# Side-chain replacements in a minibinder against a fig gag domain protein

The target was the retrotransposon gag domain-containing protein of Ficus carica.

Target sequence: MDPVRVEEDRDAVTSFYESFPLVFDSTRRTVSLAAWLYDMELIFRTSHIQARLQVSLASRCLRADARLWWMTLGEQAMPERTWGHFRSLVIGRYGPIPAEGADAPPRDPEIYQDMHP

Starting minibinder sequence: NELKEELEELKEELEELKEEQYAEGPIDILIELHELYDEMDELVEQGGTEGAEEFMSEMDELFDEVFEAYKKKKKKKKQ

Co-folded model of the target and the binder:
Amino acid sequence: MDPVRVEEDRDAVTSFYESFPLVFDSTRRTVSLAAWLYDMELIFRTSHIQARLQVSLASRCLRADARLWWMTLGEQAMPERTWGHFRSLVIGRYGPIPAEGADAPPRDPEIYQDMHP
Amino acid sequence: NELKEELEELKEELEELKEEQYAEGPIDILIELHELYDEMDELVEQGGTEGAEEFMSEMDELFDEVFEAYKKKKKKKKQ
């Protein structure tokens, strides 16, 4: 029994949804991929979402073709899924990200520095 | 056959969640859906793909319904 882990997951999921995460619908694209990724990363940082939950939570916010794509990704969606890997896969499929993002340093140093405790 | 039984169990859990959404808090339902999504992902990895797309759509429908109700409830509290 791991009561701390169970309570921590519930708190993390609650904090994620209380931040009203954006949904990425790859067909309608009312939210651009870049805006959606920024929203996910902002929520992960500000709500202290554990790395092991980040891909699961973000994938629940995919709709339309992006939902089907993620479901059928198969071996590339194996259990060792990190946010960086997921981000690269999503950008490869539905990108590129337009703005300054690809080559410019991030405006938020915390997103750029993945050396948290 | 074993995979069909697992999918049927997941369908029963989803039907229970649909009823529970009127009695439990919306975040609790979303957490249970999160677990159900994980179980379905595992089933698909084992090759249980028949019916998976339709079941995923049903889970997404409940998710969207609960989340929209939650958002409306929070907006009223801020008023």
């Amino acid at each position: 029994m791991d009561p701390v882990r169970v309570e921590e997951d519930r708190d993390a999921v609650t904090s994620f949804y209380e931040s009203f995460p954006l949904v990425f619908d790859s067909t309608r694209r009312t939210v651009s991929l870049a805006a959606w990724l920024y929203d996910m990363e902002l929520i992960f940082r500000t709500s202290h979402i554990q790395a092991r939950l980040q891909v699961s939570l973000a994938s629940r916010c995919l709709r339309a073709d992006a939902r089907l794509w993620w479901m059928t990704l198969g071996e590339q969606a194996m259990p060792e899924r990190t946010w960086g890997h997921f981000r690269s896969l999503v950008i490869g499929r539905y990108g590129p990200i337009p703005a300054e993002g690809a080559d410019a340093p991030p405006r938020d140093p915390e997103i750029y520095q993945d050396m948290h405790p | 056959n074993e995979l069909k039984e697992e999918l049927e169990e997941l369908k029963e859990e989803l039907e229970e969640l649909k009823e529970e959404q009127y009695a439990e808090g919306p975040i609790d339902i979303l957490i249970e859906l999160h677990e159900l999504y994980d179980e379905m992902d595992e089933l698909v990895e084992q090759g249980g793909t028949e019916g998976a797309e339709e079941f995923m759509s049903e889970m997404d429908e409940l998710f969207d319904e609960v989340f929209e109700a939650y958002k409306k409830k929070k907006k009223k509290k801020k008023q």

All structures and changes in binding described here were predicted by computation, and none was measured in a laboratory.

## Binder helices 2 and 3 opposite target R81, M71 and R10

The first variant, E45D, left computed binding about where it was in the starting design. On binder helix 2, E45 had only grazed target R81, and the shorter aspartate lay near the like charge of target E75. The starting design remained the current lead.

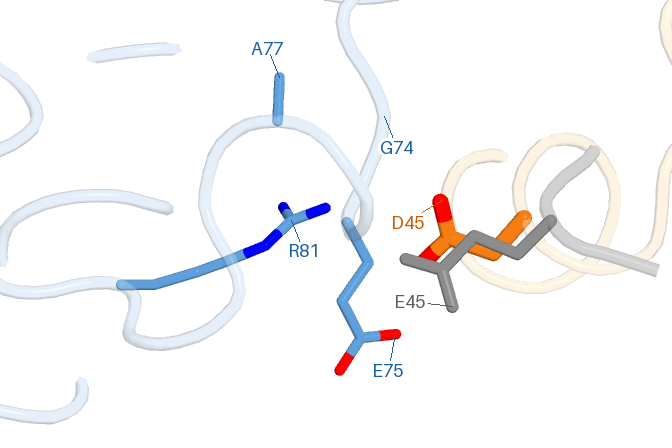
E45D near target G74, E75, A77 and R81, with the old side chain in gray, the new one in orange and target residues in blue. Throughout, dashed lines are the polar contacts of just the one model drawn; the description keeps to bonds found in a majority of the models.

On helix 3, M56S made no appreciable difference to predicted binding and was not kept. Serine, although much smaller than methionine, still touched target M71, which suggested that a long side chain was dispensable here in the starting design.

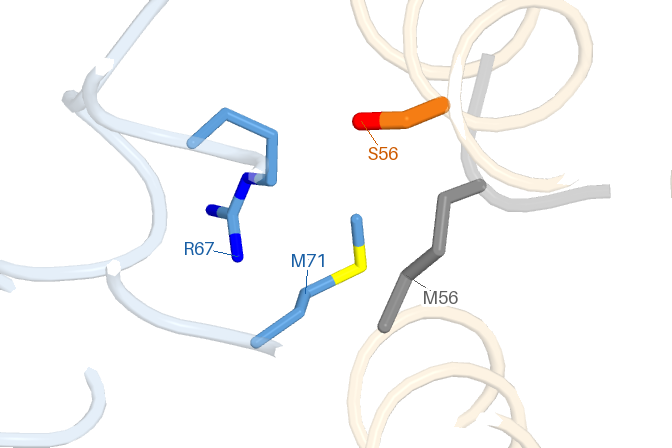
M56S beside target R67 and M71.

Computed binding also held steady with E32D, on helix 2. The glutamate had no lasting partner, and the aspartate just brushed target R10. A hydrogen bond appeared between binder H34 and target S56 without evident benefit, and the current lead stood.

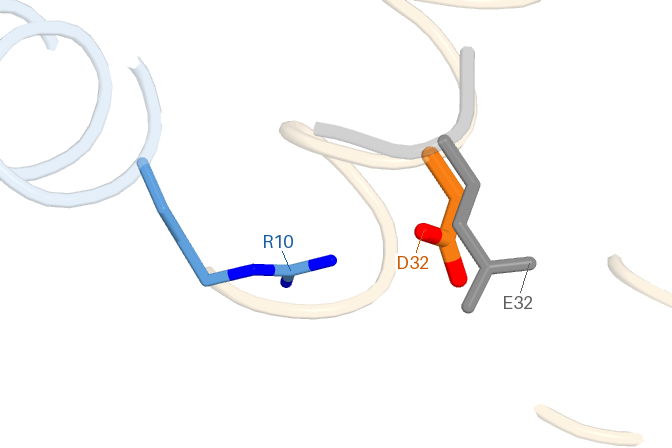
E32D with target R10.

## The target surface around Y17 and F20

F67M, on helix 3, was predicted to boost binding. Phenylalanine had rested against target F20 and P21, whereas methionine lay against Y17 and F20; elsewhere, binder H34 gained contact with target V13. A flexible, unbranched hydrophobic chain may have fitted these aromatic residues better than a rigid ring did. This variant became the current lead.

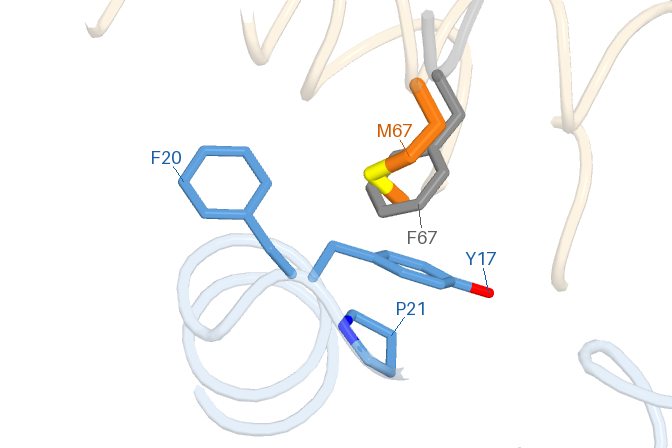
F67M among target Y17, F20 and P21.

With I27W on helix 2, computed binding went down, and isoleucine was retained. Tryptophan preserved the contacts with target T14 and Y17 and also reached E18, so the contacts alone did not explain the decline. The bulky indole may have been difficult to accommodate.

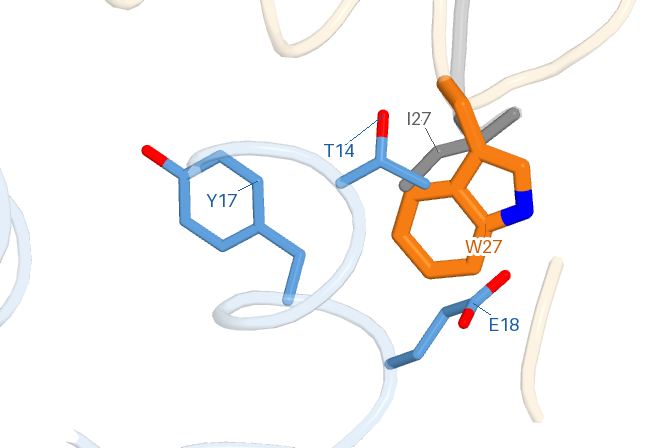
I27W facing target T14, Y17 and E18.

M67Y was predicted to diminish binding sharply. Methionine had engaged both target Y17 and F20, but tyrosine kept only Y17, and binder H34 lost its contact with target V13. A rigid ring with a polar hydroxyl seemed poorly suited to this hydrophobic patch, and the current lead kept M67.

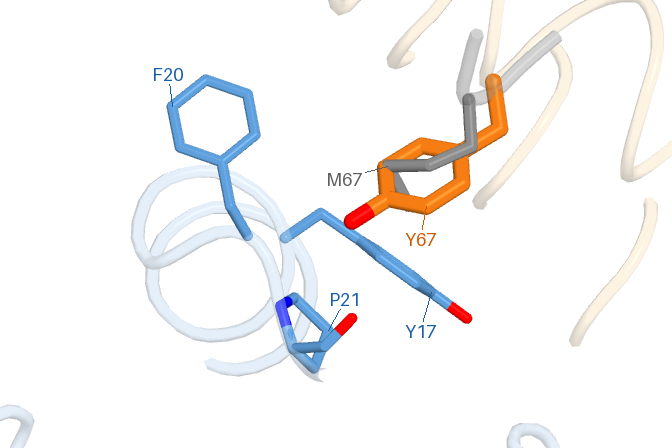
M67Y alongside target Y17, F20 and P21.

## Binder helix 2 opposite target E75 and R60

Tried again with M67 in place, E45D left computed binding essentially unchanged. Glutamate had pressed against the similarly charged target E75, while aspartate formed a salt bridge with target R81, and binder I27 gained contact with target E18. The more attractive charge pairing brought no predicted advantage and was not carried forward.

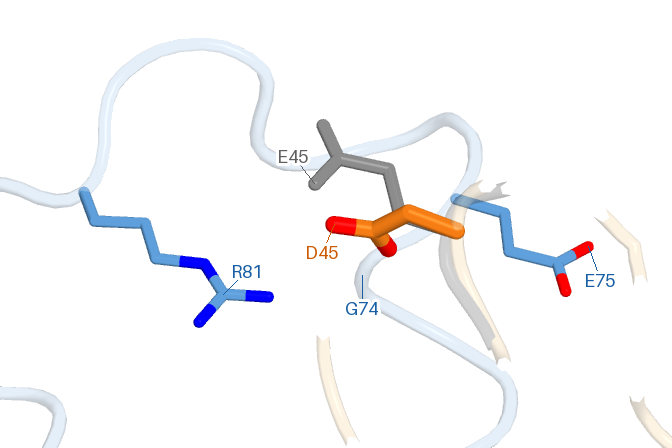
E45D with target G74, E75 and R81.

Computed binding went up with H34N. Histidine had leaned on target V13, S56 and L57. Asparagine sat against V13 and Y17 and formed hydrogen bonds to Y17 and R60, including a backbone hydrogen bond with R60, while binder E35 gained a salt bridge to target R10. The compact amide, which can both donate and accept hydrogen bonds, probably matched the nearby polar groups better than the imidazole ring. The current lead now carried H34N/F67M.

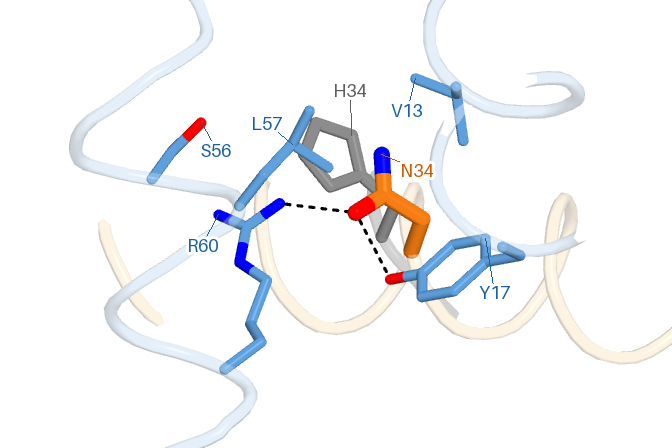
H34N amid target V13, Y17, S56, L57 and R60.

## Binder helix 1 and the contact face of helix 3

K4Q had little effect on predicted binding and was set aside. Neither lysine nor glutamine at this helix 1 position made a persistent contact with the target. Binder V44 lost contact with target M71, at no apparent cost.

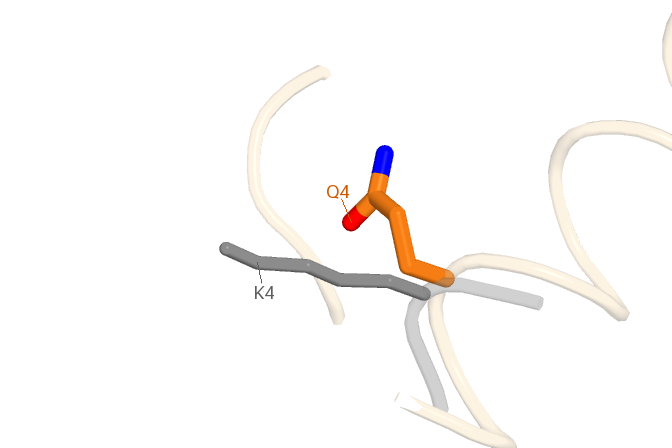
K4Q on the binder, with no target residue close enough to be drawn.

The replacement M56Q was predicted neither to boost nor to diminish binding. Methionine by now touched both target R67 and M71, and glutamine retained only R67. Its similar length may have made it an adequate substitute despite its polarity, but M56 stayed in the current lead.

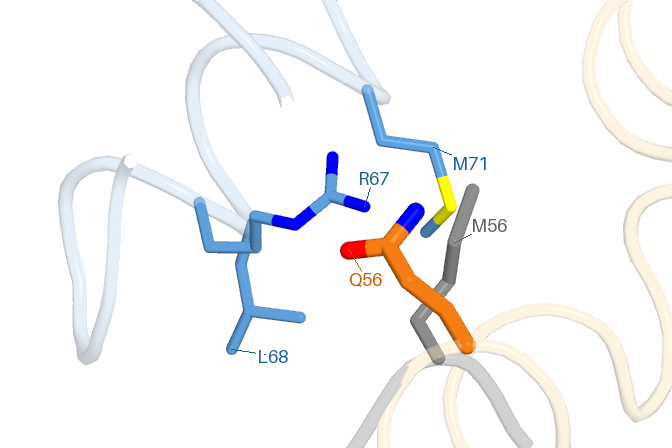
M56Q opposite target R67, L68 and M71.

Further along helix 3, K71L kept computed binding level and was not adopted. Leucine lay against target F20, as lysine had, and additionally met target Q113, while binder I27 picked up target E18. The lysine probably engaged F20 through its hydrocarbon stem, a role that leucine could fill without the charge.

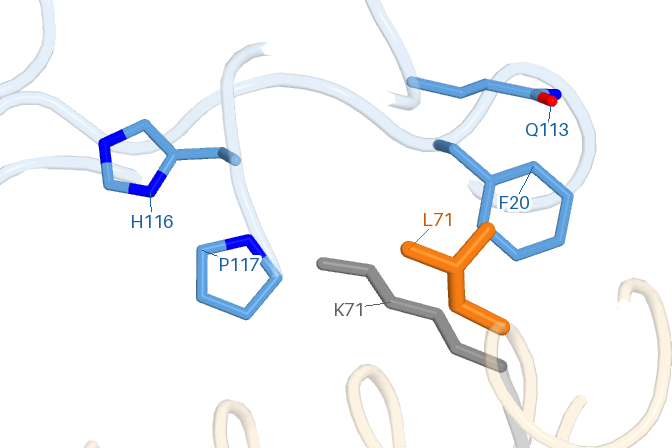
K71L with target F20, Q113, H116 and P117.

The reversion M67F sent computed binding down, so methionine remained. It had spanned target Y17, F20 and P21, whereas phenylalanine reached only F20 and P21, and a new contact between binder I31 and target V13 did not compensate. Each aromatic residue tried at position 67 thus missed either Y17 or F20, supporting the inference that methionine was favored because it engaged both.

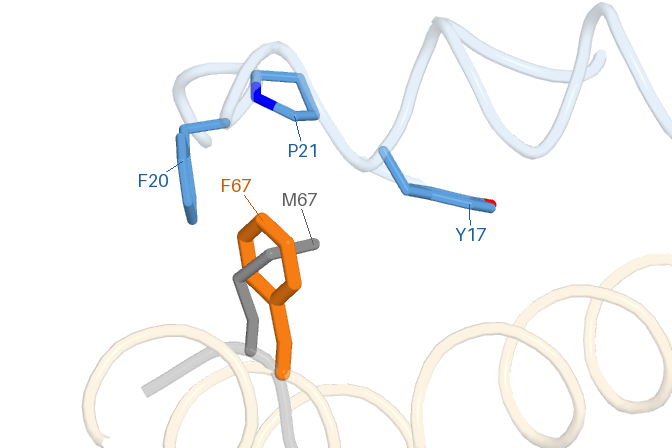
M67F next to target Y17, F20 and P21.

## Binder helix 2 opposite target V13 and M71

Predicted binding was largely indifferent to I31L. Isoleucine had only skimmed target V13 and T14 in the current lead, and leucine settled more firmly against V13. Moving the branch point of a hydrophobic side chain of the same size apparently mattered little, and I31 was retained.

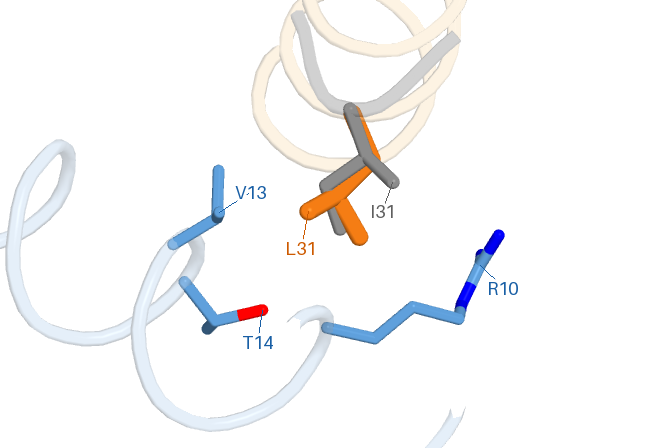
I31L near target R10, V13 and T14.

M40F was predicted to boost binding. The original methionine had no stable contact with the target, but phenylalanine reached target M71. The broad ring probably covered nonpolar surface that had gone unused, and aromatic rings often pair favorably with methionine sulfur. H34N/M40F/F67M became the current lead.

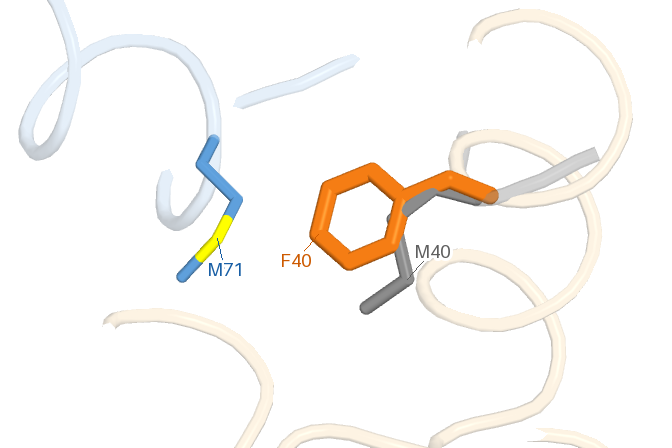
M40F with target M71.

## The target surface around E75, R60 and R67

In this background, E45D again produced no clear shift in computed binding and was not kept. Glutamate lay against target E75 despite their shared negative charge, whereas aspartate made only glancing contact with G74 and E75. Any relief of repulsion may have been offset by looser packing, or the choice between these acids may simply have mattered little.

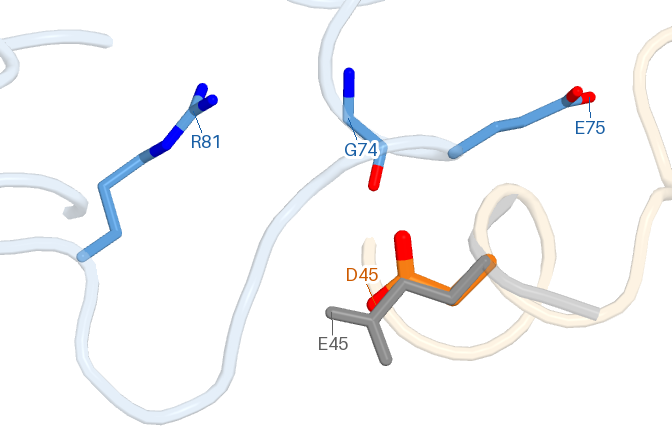
E45D beside target G74, E75 and R81.

Computed binding stayed about the same with D38N, on helix 2, and the current lead was unchanged. A salt bridge to target R60 gave way to a hydrogen bond with the same residue, and binder M67 lost contact with target P21. A neutral partner seemed sufficient, perhaps because binder D41 still offered R60 a negative charge.

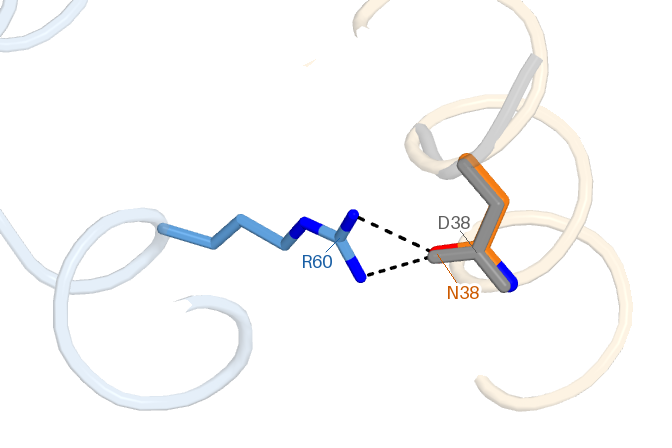
D38N facing target R60.

When M56S was repeated on the current lead, it was predicted to diminish binding and was discarded. Methionine had lain along target R67 and M71, while serine offered only a hydrogen bond to R67. Serine had touched M71 when it was tolerated in the starting design, and the tolerated glutamine had rested against R67. Position 56 therefore appeared to need packing against at least one of these residues, although the comparison did not isolate which intervening replacement had made serine unfavorable.

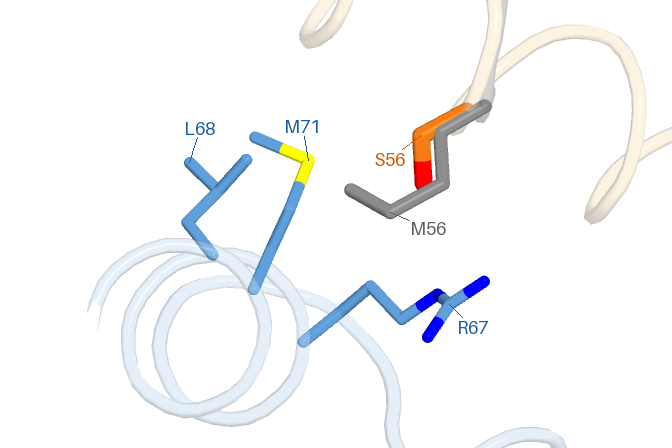
M56S with target R67, L68 and M71.

## The interface as a whole

The best design overall was H34N/M40F/F67M, whose computed binding was far above that of the starting design and whose interface was predicted with confidence.

Final sequence: NELKEELEELKEELEELKEEQYAEGPIDILIELNELYDEFDELVEQGGTEGAEEFMSEMDELFDEVMEAYKKKKKKKKQ

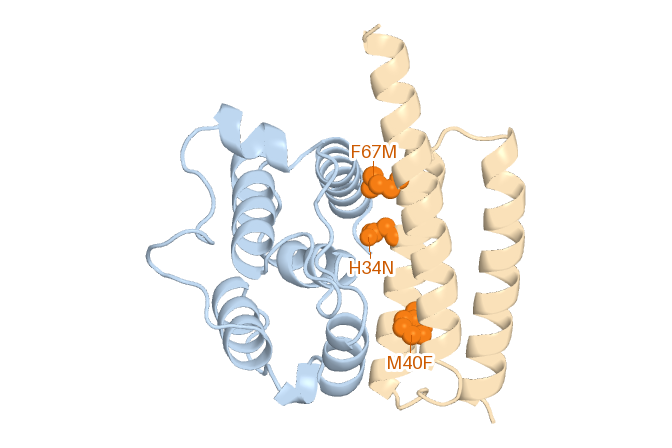
The whole final complex, with the target in pale blue, the binder in pale orange and the side chains changed by H34N/M40F/F67M as orange spheres.

In the modelled complex, binder helices 2 and 3 carried the interface. Binder L30, F63 and M67 gathered around target Y17, while binder M67, Y70, K71 and K74 covered target F20. Acidic binder residues met the target's arginines: E35 paired with R10, D38 and D41 with R60, D60 with R63 and R67, and D64 with R63. Most of these positions were never varied, so their importance was inferred from contacts alone.

The predictions favored a binder with a flexible hydrophobic chain at position 67 to span target Y17 and F20, a small amide at 34 to hydrogen-bond with target Y17 and R60, and an aromatic ring at 40 against target M71. They also favored a side chain at 56 long enough to maintain packing with target R67 or M71. Binder positions 4, 31, 32, 38, 45 and 71 tolerated the replacements tried without benefiting from them. The choices to avoid, according to the predictions, were tryptophan at 27, serine at 56 in the final background, and phenylalanine or especially tyrosine at 67.